A tryptophan on a helix of the target, a bacterial DUF2750 domain-containing protein, marks this site, with leucines and methionines nearby and charged residues around the rim. All structures and outcomes here are model predictions, and none has been checked by experiment.

Target: MSVSAAHATVFYEEILKNGEVWAIRDAGGLPAPLNGDGDRSMPFWSLRSRAERVIANVPDYRDFEPMAIRLDAWRTRWIDGLEGDGILVGLNWTGARATGYDFRPAEVRTRLGAIENKE

Starting binder: MREPRLLPGVSLDDGSVLARSGDRLLAPVEDAEALPEDAEVWILDRRRGRFRRFRVLRAEGKKALLREVRQ

Co-folded model of the target and the binder:
């Protein structure tokens, strides 16, 4: 199992357990920054505490607040919307620059379904 | 409260918006019946790298009239 696959599995298991996904927002909206490959990616966190840690540690996000999204809405309407807009899905970004692995929405949909079916 | 959602395939800066005036936006939608009044929608501003927040004022046919919500 690759490092990125292992990282993503934790995200999927936690959102399936809790029924929710966390984003961050400020007055300007939800972020979709360019990643190292030049693609835009919207970050999400499997726990509120993971999102809060990023807000506390990343200067660019210091005025943001966490925003909960129900899993049933996230895995359908949000994932479909990101796919339609050509925006990647960032899972559990960490560190002082808030970076991590980014996935195509179609891959997220497939992987979440596969993990759900093993339970 | 209406569950928030993205408005897929619409971006503020790629010509997909049908009309703009001040804080109001007329956007194409696949099915207006699936988009209730007062629903919160988020629309991509690709140049800024942000999904900006709007609320549905009304939707009919293949169009929705939205108003931007700022804090």
């Amino acid at each position: 199992m690759s490092v990125s696959a292992a990282h993503a599995t934790v995200f999927y298991e936690e959102i399936l357990k809790n029924g929710e996904v966390w984003a961050i927002r400020d007055a300007g909206g939800l972020p979709a920054p360019l990643n190292g490959d030049g693609d835009r990616s919207m970050p999400f966190w499997s726990l509120r505490s993971r999102a809060e840690r990023v807000i506390a540690n990343v200067p660019d996000y210091r005025d943001f607040e966490p925003m909960a999204i129900r899993l049933d809405a996230w895995r359908t309407r949000w994932i479909d919307g990101l796919e339609g807009d050509g925006i990647l899905v960032g899972l559990n970004w960490t560190g002082a620059r808030a970076t991590g692995y980014d996935f195509r929405p179609a891959e997220v949909r497939t992987r979440l379904g596969a993990i759900e079916n093993k339970e | 409260m209406r569950e928030p959602r993205l408005l897929p395939g619409v971006s503020l800066d790629d010509g997909s918006v049908l009309a703009r005036s001040g804080d109001r936006l007329l956007a194409p939608v696949e099915d207006a019946e699936a988009l209730p009044e007062d629903a919160e929608v988020w629309i991509l501003d690709r140049r800024r790298g942000r999904f900006r927040r709007f609320r549905v004022l009304r939707a009919e046919g293949k169009k929705a009239l939205l108003r931007e919500v700022r804090q």

The binder lays its N-terminal loop against target W78 and runs its fourth strand along the target loop carrying L30 and A32. Each round mutates the template, meaning the best design so far. Residues belong to the binder unless marked as the target's.

Round 1 is E3->Y + R46->Y + R50->L + R70->I. E3 touches target A73, R46 hydrogen-bonds to target R40 and D85, R50 forms a salt bridge with target D26, and R70 grazes target A27. Predicted binding is greatly reduced. No reliable pose emerges, perhaps because several polar contacts go at once.

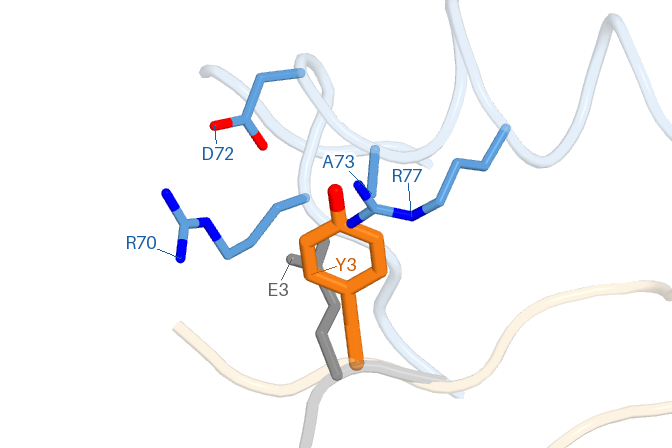
E3->Y overlaid on the template pose near target A73 and R77, with the old side chain gray, the new one orange and target residues blue. In every panel, a dashed line is a polar contact in that particular model; the description keeps to bonds found in a majority of the models.

Round 2 tries R50->E + Q71->M. Besides its salt bridge, R50 rests on target P31 and F64, while Q71 brushes target R25 and A27. The modelled interaction gets much weaker. The binder has no convincing placement, and repulsion between E50 and target D26 is a plausible cause.

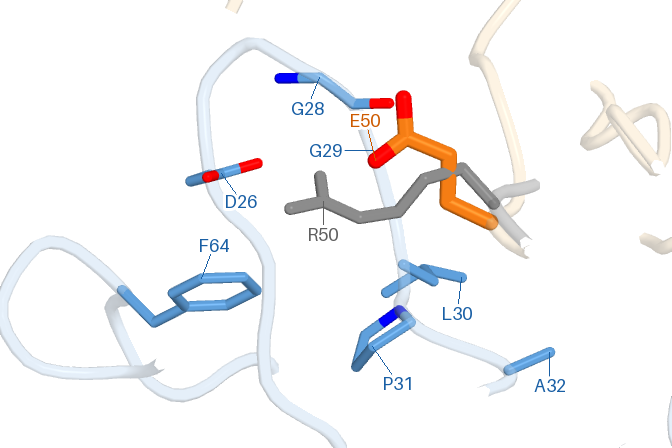
R50->E overlaid on the template pose near target D26, P31 and F64.

Round 3 is R24->V + F51->Y. R24 makes no lasting contact, whereas F51, on the fourth strand, sits among target L30, A32, M42, L82 and I87. The pair is predicted to boost binding and enters the template. Y51 keeps that packing and adds a hydrogen bond to target D85, which probably suits a greasy pocket with an acidic edge. E40 also gains a salt bridge to target R25.

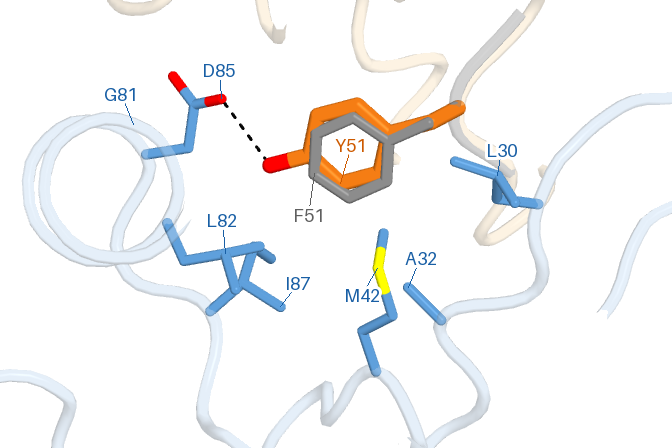
F51->Y among target L30, M42, L82, D85 and I87.

Round 4 combines R5->H + Y51->P. R5 lies against the like-charged target R77, and Y51 fills its pocket while pairing backbones with target L30. This is predicted to be very harmful, and no dependable pose remains. Proline has neither an aromatic ring nor a backbone NH, so it likely spoils both packing and strand pairing.

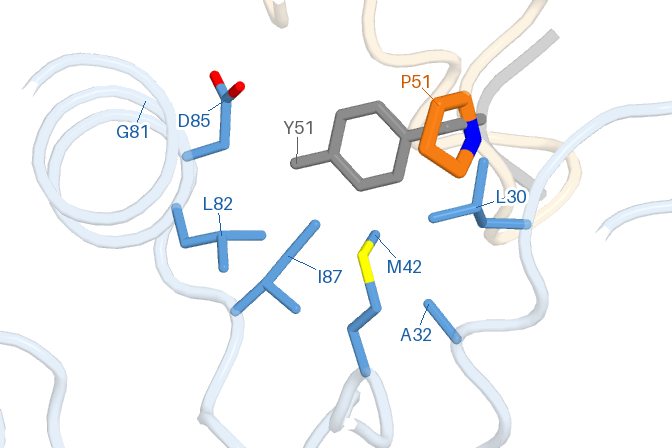
Y51->P with target L30, M42 and D85.

Round 5, V24->N + Y51->F, changes a noncontacting valine and the tyrosine bonded to target D85. The variant is predicted to bind more weakly. F51 still fills the pocket but lacks that bond, suggesting the hydroxyl matters.

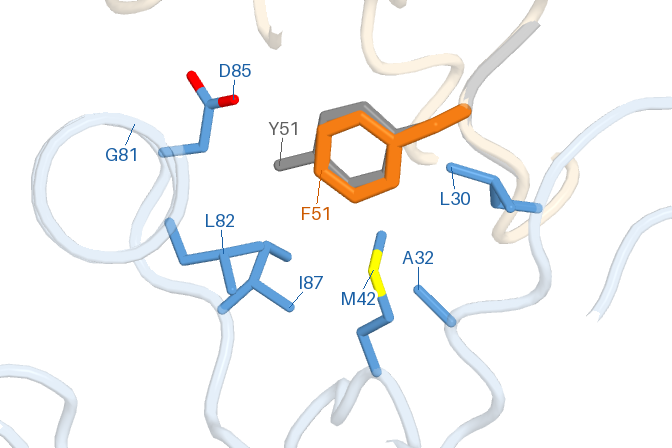
Y51->F beside target L82, D85 and I87.

Round 6, Y51->F + V69->I, replaces the same pocket tyrosine and a loop valine with no stable contact. Predicted binding is reduced. I69 only skims target A27, and the bond to target D85 disappears again. Two losses with different companion mutations strengthen the case for the hydroxyl.

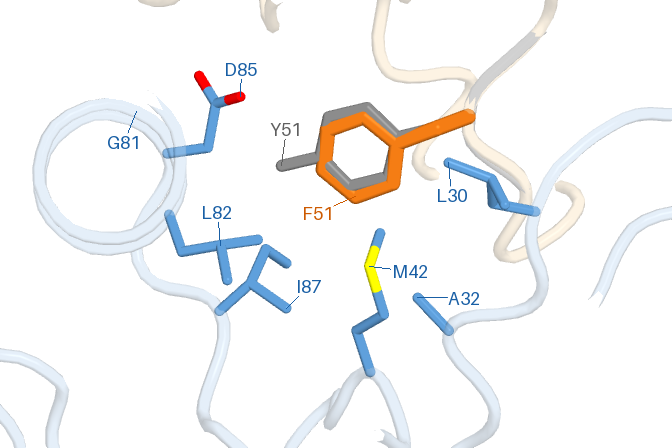
Y51->F with target L30, A32 and D85.

Round 7 is P8->A + L44->F. P8 rests on target G81, and L44, on the third strand, meets target D85 and I87. The modelled interaction gets stronger, and both mutations are kept. A8 now also reaches target G84, while F44 contacts target A32, R40 and I87. An aromatic face may suit that arginine, though either mutation could supply the gain.

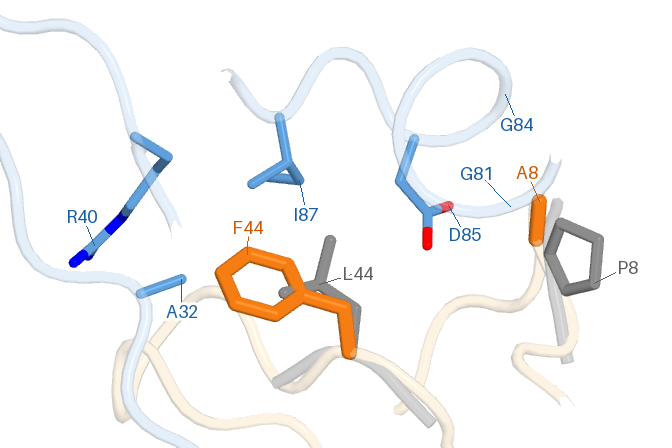
L44->F + P8->A with target R40, G81, G84 and I87.

Round 8 tests G9->Q + G49->I. These glycines make backbone hydrogen bonds to target D85 and A32, respectively. The change is predicted to diminish binding sharply. Q9 keeps its bond, but I49 loses its own and leans on target R40, and R46 loses its hydrogen bonds. A branched side chain may crowd the start of the fourth strand.

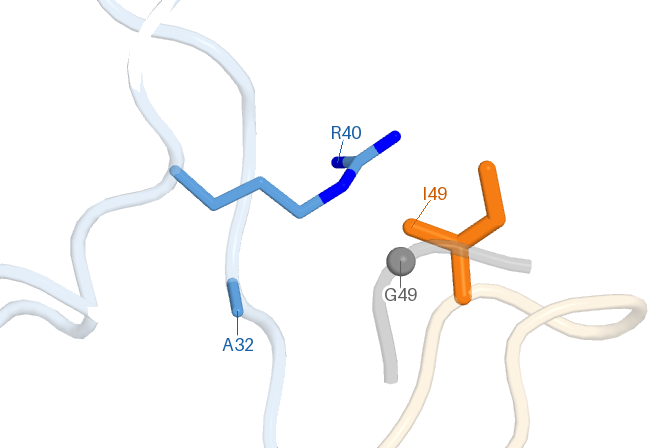
G49->I beside target A32 and R40.

Round 9 is F44->L + Y51->F, affecting the ring against target R40 and the hydroxyl bonded to target D85. Predicted binding is strongly reduced. L44 returns to target D85 and I87, and F51 packs without the side-chain bond. The size of the drop suggests that both positions contribute.

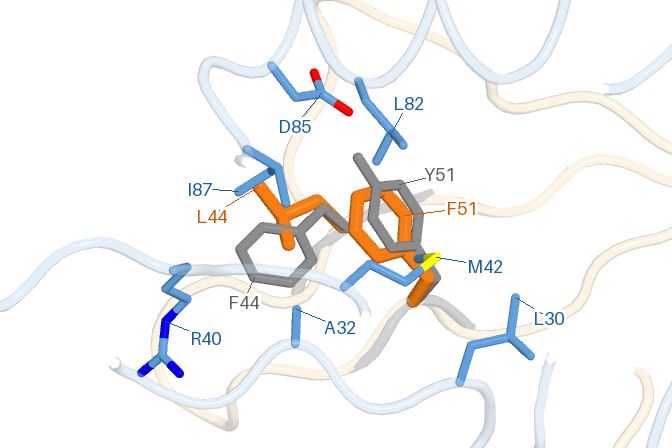
Y51->F + F44->L with target R40, D85 and I87.

Round 10 brings A8->S + G49->W. A8 touches target G81 and G84, and G49 pairs with target A32. This is predicted to be highly harmful. No trustworthy pose is found, plausibly because tryptophan cannot fit where glycine sits.

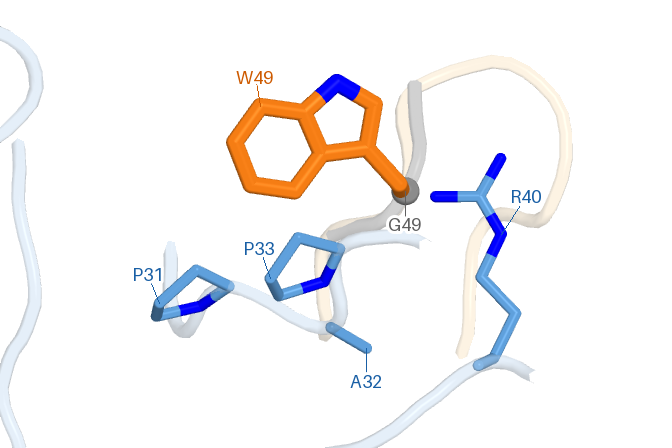
G49->W near target P31, A32 and R40.

Round 11 is L7->Y + Y51->Q. L7 hardly reaches target D85, while Y51 bonds to it from the hydrophobic pocket. The modelled interaction gets far weaker, leaving the pose uncertain. Glutamine can hydrogen-bond but probably cannot replace the ring's packing.

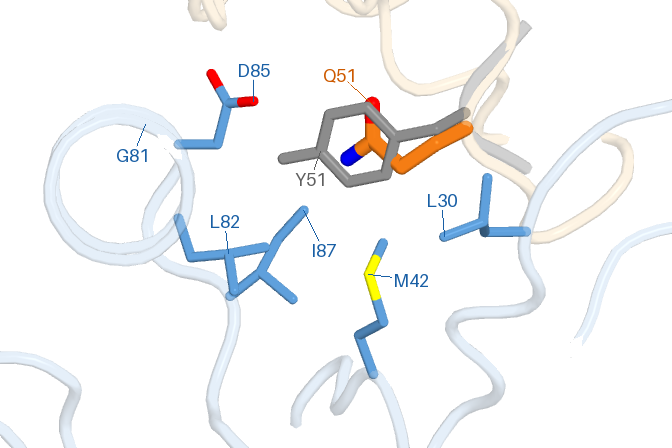
Y51->Q among target L30, M42, L82 and D85.

Round 12 makes A8->S + G9->R + G49->A + R50->A. The first two lie along target G81, G84 and D85, while G49 bonds to target A32 and R50 to target D26 and G29. The design is predicted to bind more weakly. S8, R9 and A49 preserve their predecessors' contacts, but A50 makes only glancing ones and R46 loses its hydrogen bonds. The missing salt bridge is a likely contributor.

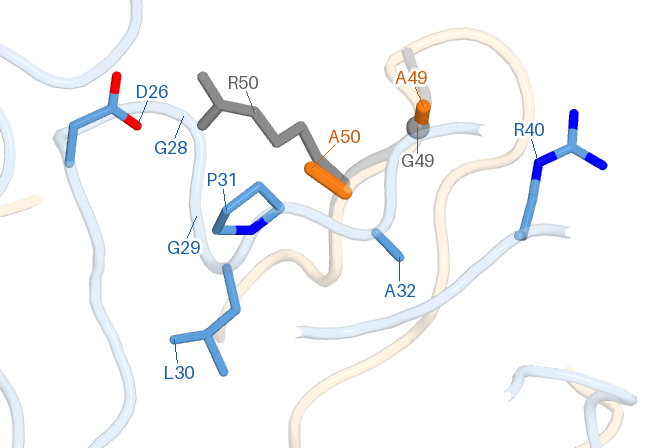
R50->A + G49->A with target D26, G29 and A32.

Round 13 is R5->I + P28->E + W42->Y + V69->I. R5 touches target R77, W42 on the third strand covers target L30, M67 and W78, and the others have no regular partner. Predicted binding is improved, so all four join the template. Y42 hydrogen-bonds to target R25, P4 settles onto target M67 and W78, and E3 bonds to the backbone of target R70. A smaller, polar ring and less positive charge near target R77 may both help, but neither is tested alone.

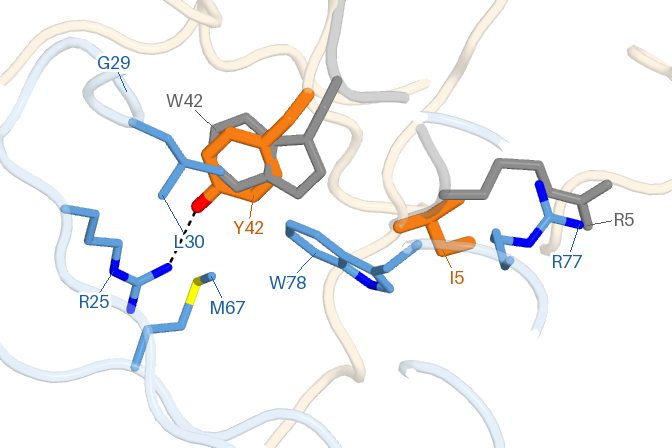
W42->Y + R5->I with target R25, M67, R77 and W78.

Round 14 tries P4->I + I5->F + L6->W + R46->E. P4 and L6 both press on target W78, I5 grazes it, and R46 bonds to the backbone of target D85. The set is predicted to diminish binding severely. I4 loses contact, F5 takes over target M67 and W78, and W6 moves to target R77. The bulkier loop seems to slip out of register, and a new salt bridge from E46 to target R40 does not compensate.

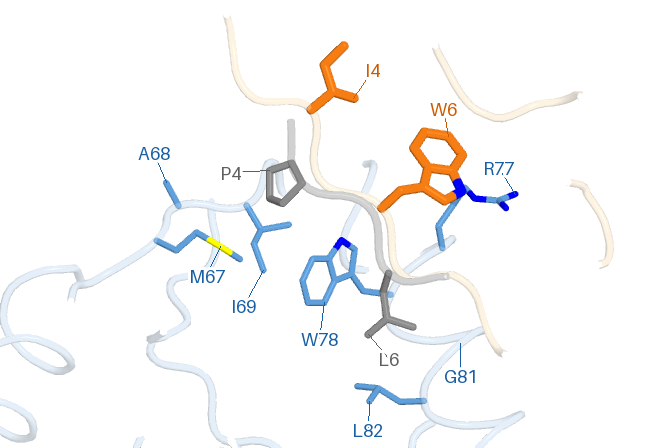
L6->W + P4->I near target M67, R77 and W78.

Round 15 is I5->V + Y42->A + F44->A + R52->K. Y42 contacts target R25, G29, L30 and M67, F44 contacts target R40 and I87, and the other two are peripheral. The modelled interaction gets weaker. Both alanines scarcely reach the target, so lost ring packing is the likely cost.

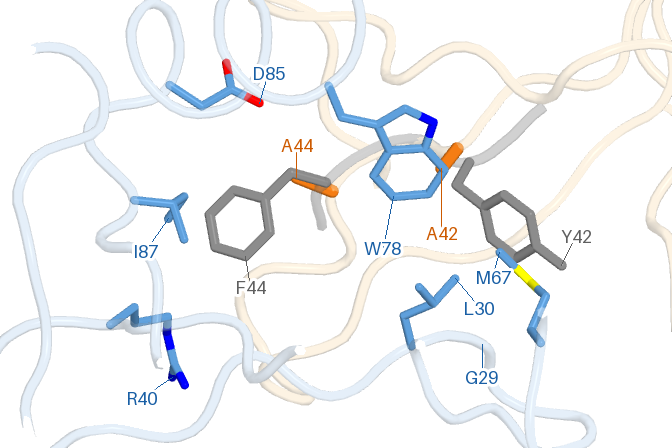
Y42->A + F44->A with target L30, R40, M67 and I87.

Round 16 combines P4->I + G9->N + G49->Q + R50->W. P4 sits on target M67 and W78, and the others bond to target D85, R40 and D26, respectively. The variant is predicted to bind much more weakly. I4 retains the proline's contacts and Q49 bonds to target R40, but N9 loses its backbone bond. W50 spreads over the target loop, which apparently cannot make up for the lost polar contacts, including the salt bridge.

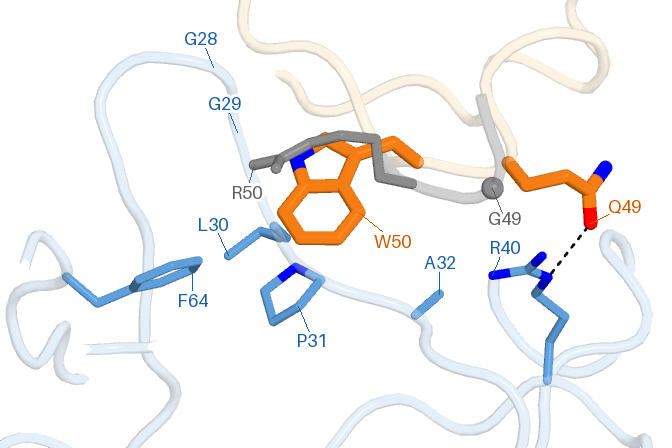
R50->W + G49->Q with target L30, P31, R40 and F64.

Round 17 is L6->Y + F44->M + R50->S + R70->L. L6 nestles against target W78, G81 and L82, F44 meets target R40 and I87, R50 pairs with target D26, and R70 brushes target A27. Predicted binding is reduced. Y6 adds hydrogen bonds to target G81 and D85, but M44 leaves target R40 and S50 has no salt bridge, losses that may outweigh the additions.

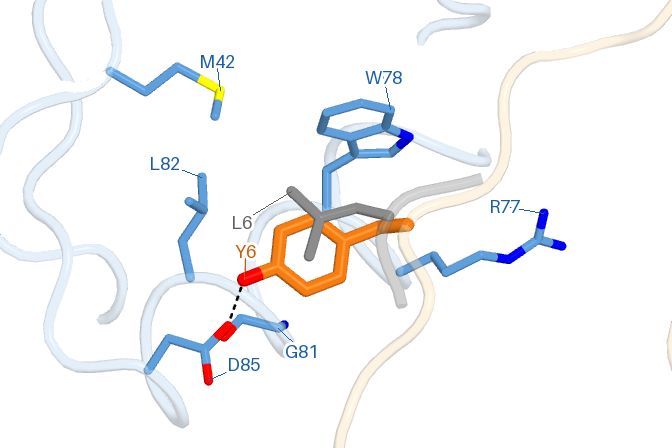
L6->Y against target W78, G81, L82 and D85.

Round 18 tests E3->L + E40->T + Y42->R + R50->T. E3 bonds to target R70, E40 and Y42 to target R25, and R50 to target D26. Together these are predicted to be very harmful, and no credible pose results. Removing an acid and adding an arginine beside target R25 probably turns attraction into repulsion.

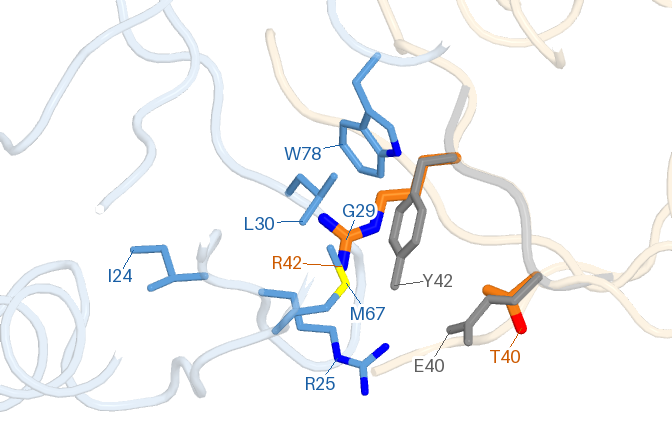
Y42->R + E40->T overlaid on the template pose near target R25, L30 and M67.

The best design comes from round 13 and is predicted to bind far more tightly than the start. It carries R5->I + P8->A + R24->V + P28->E + W42->Y + L44->F + F51->Y + V69->I.

Final binder: MREPILLAGVSLDDGSVLARSGDVLLAEVEDAEALPEDAEVYIFDRRRGRYRRFRVLRAEGKKALLREIRQ

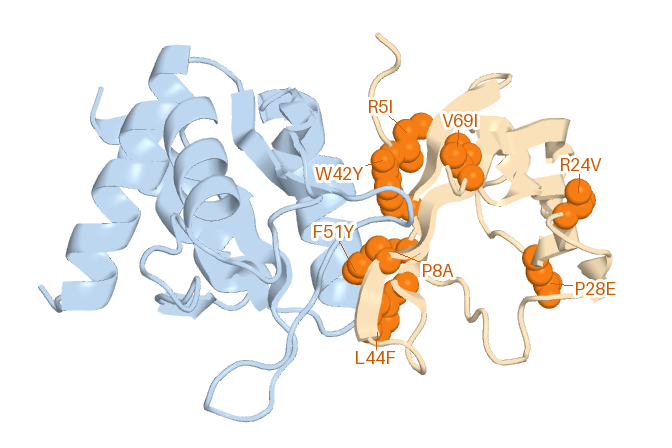
The final complex, with the target pale blue, the binder pale orange and side chains that differ from the start as orange spheres.

For this target, the predictions favor three aromatic side chains on the binder's sheet. The best supported is Y51, with its ring among target L30, M42, L82 and I87 and its hydroxyl on target D85. F44 against target R40 and Y42 beside target R25 also look useful, though each arrives with other mutations. Around them, the predictions favor complementary charges, with R50 facing target D26 and E40 facing target R25, and compact nonpolar P4 and L6 on target W78. Glycines at 9 and 49 are the safest choices for preserving backbone hydrogen bonds, while V24, E28 and I69 may simply be passengers. The predictions argue against bulk at 49, enlarging positions 4 to 6 together, removing the ring at 51 or the arginine at 50, and setting like charges against target R25 or D26.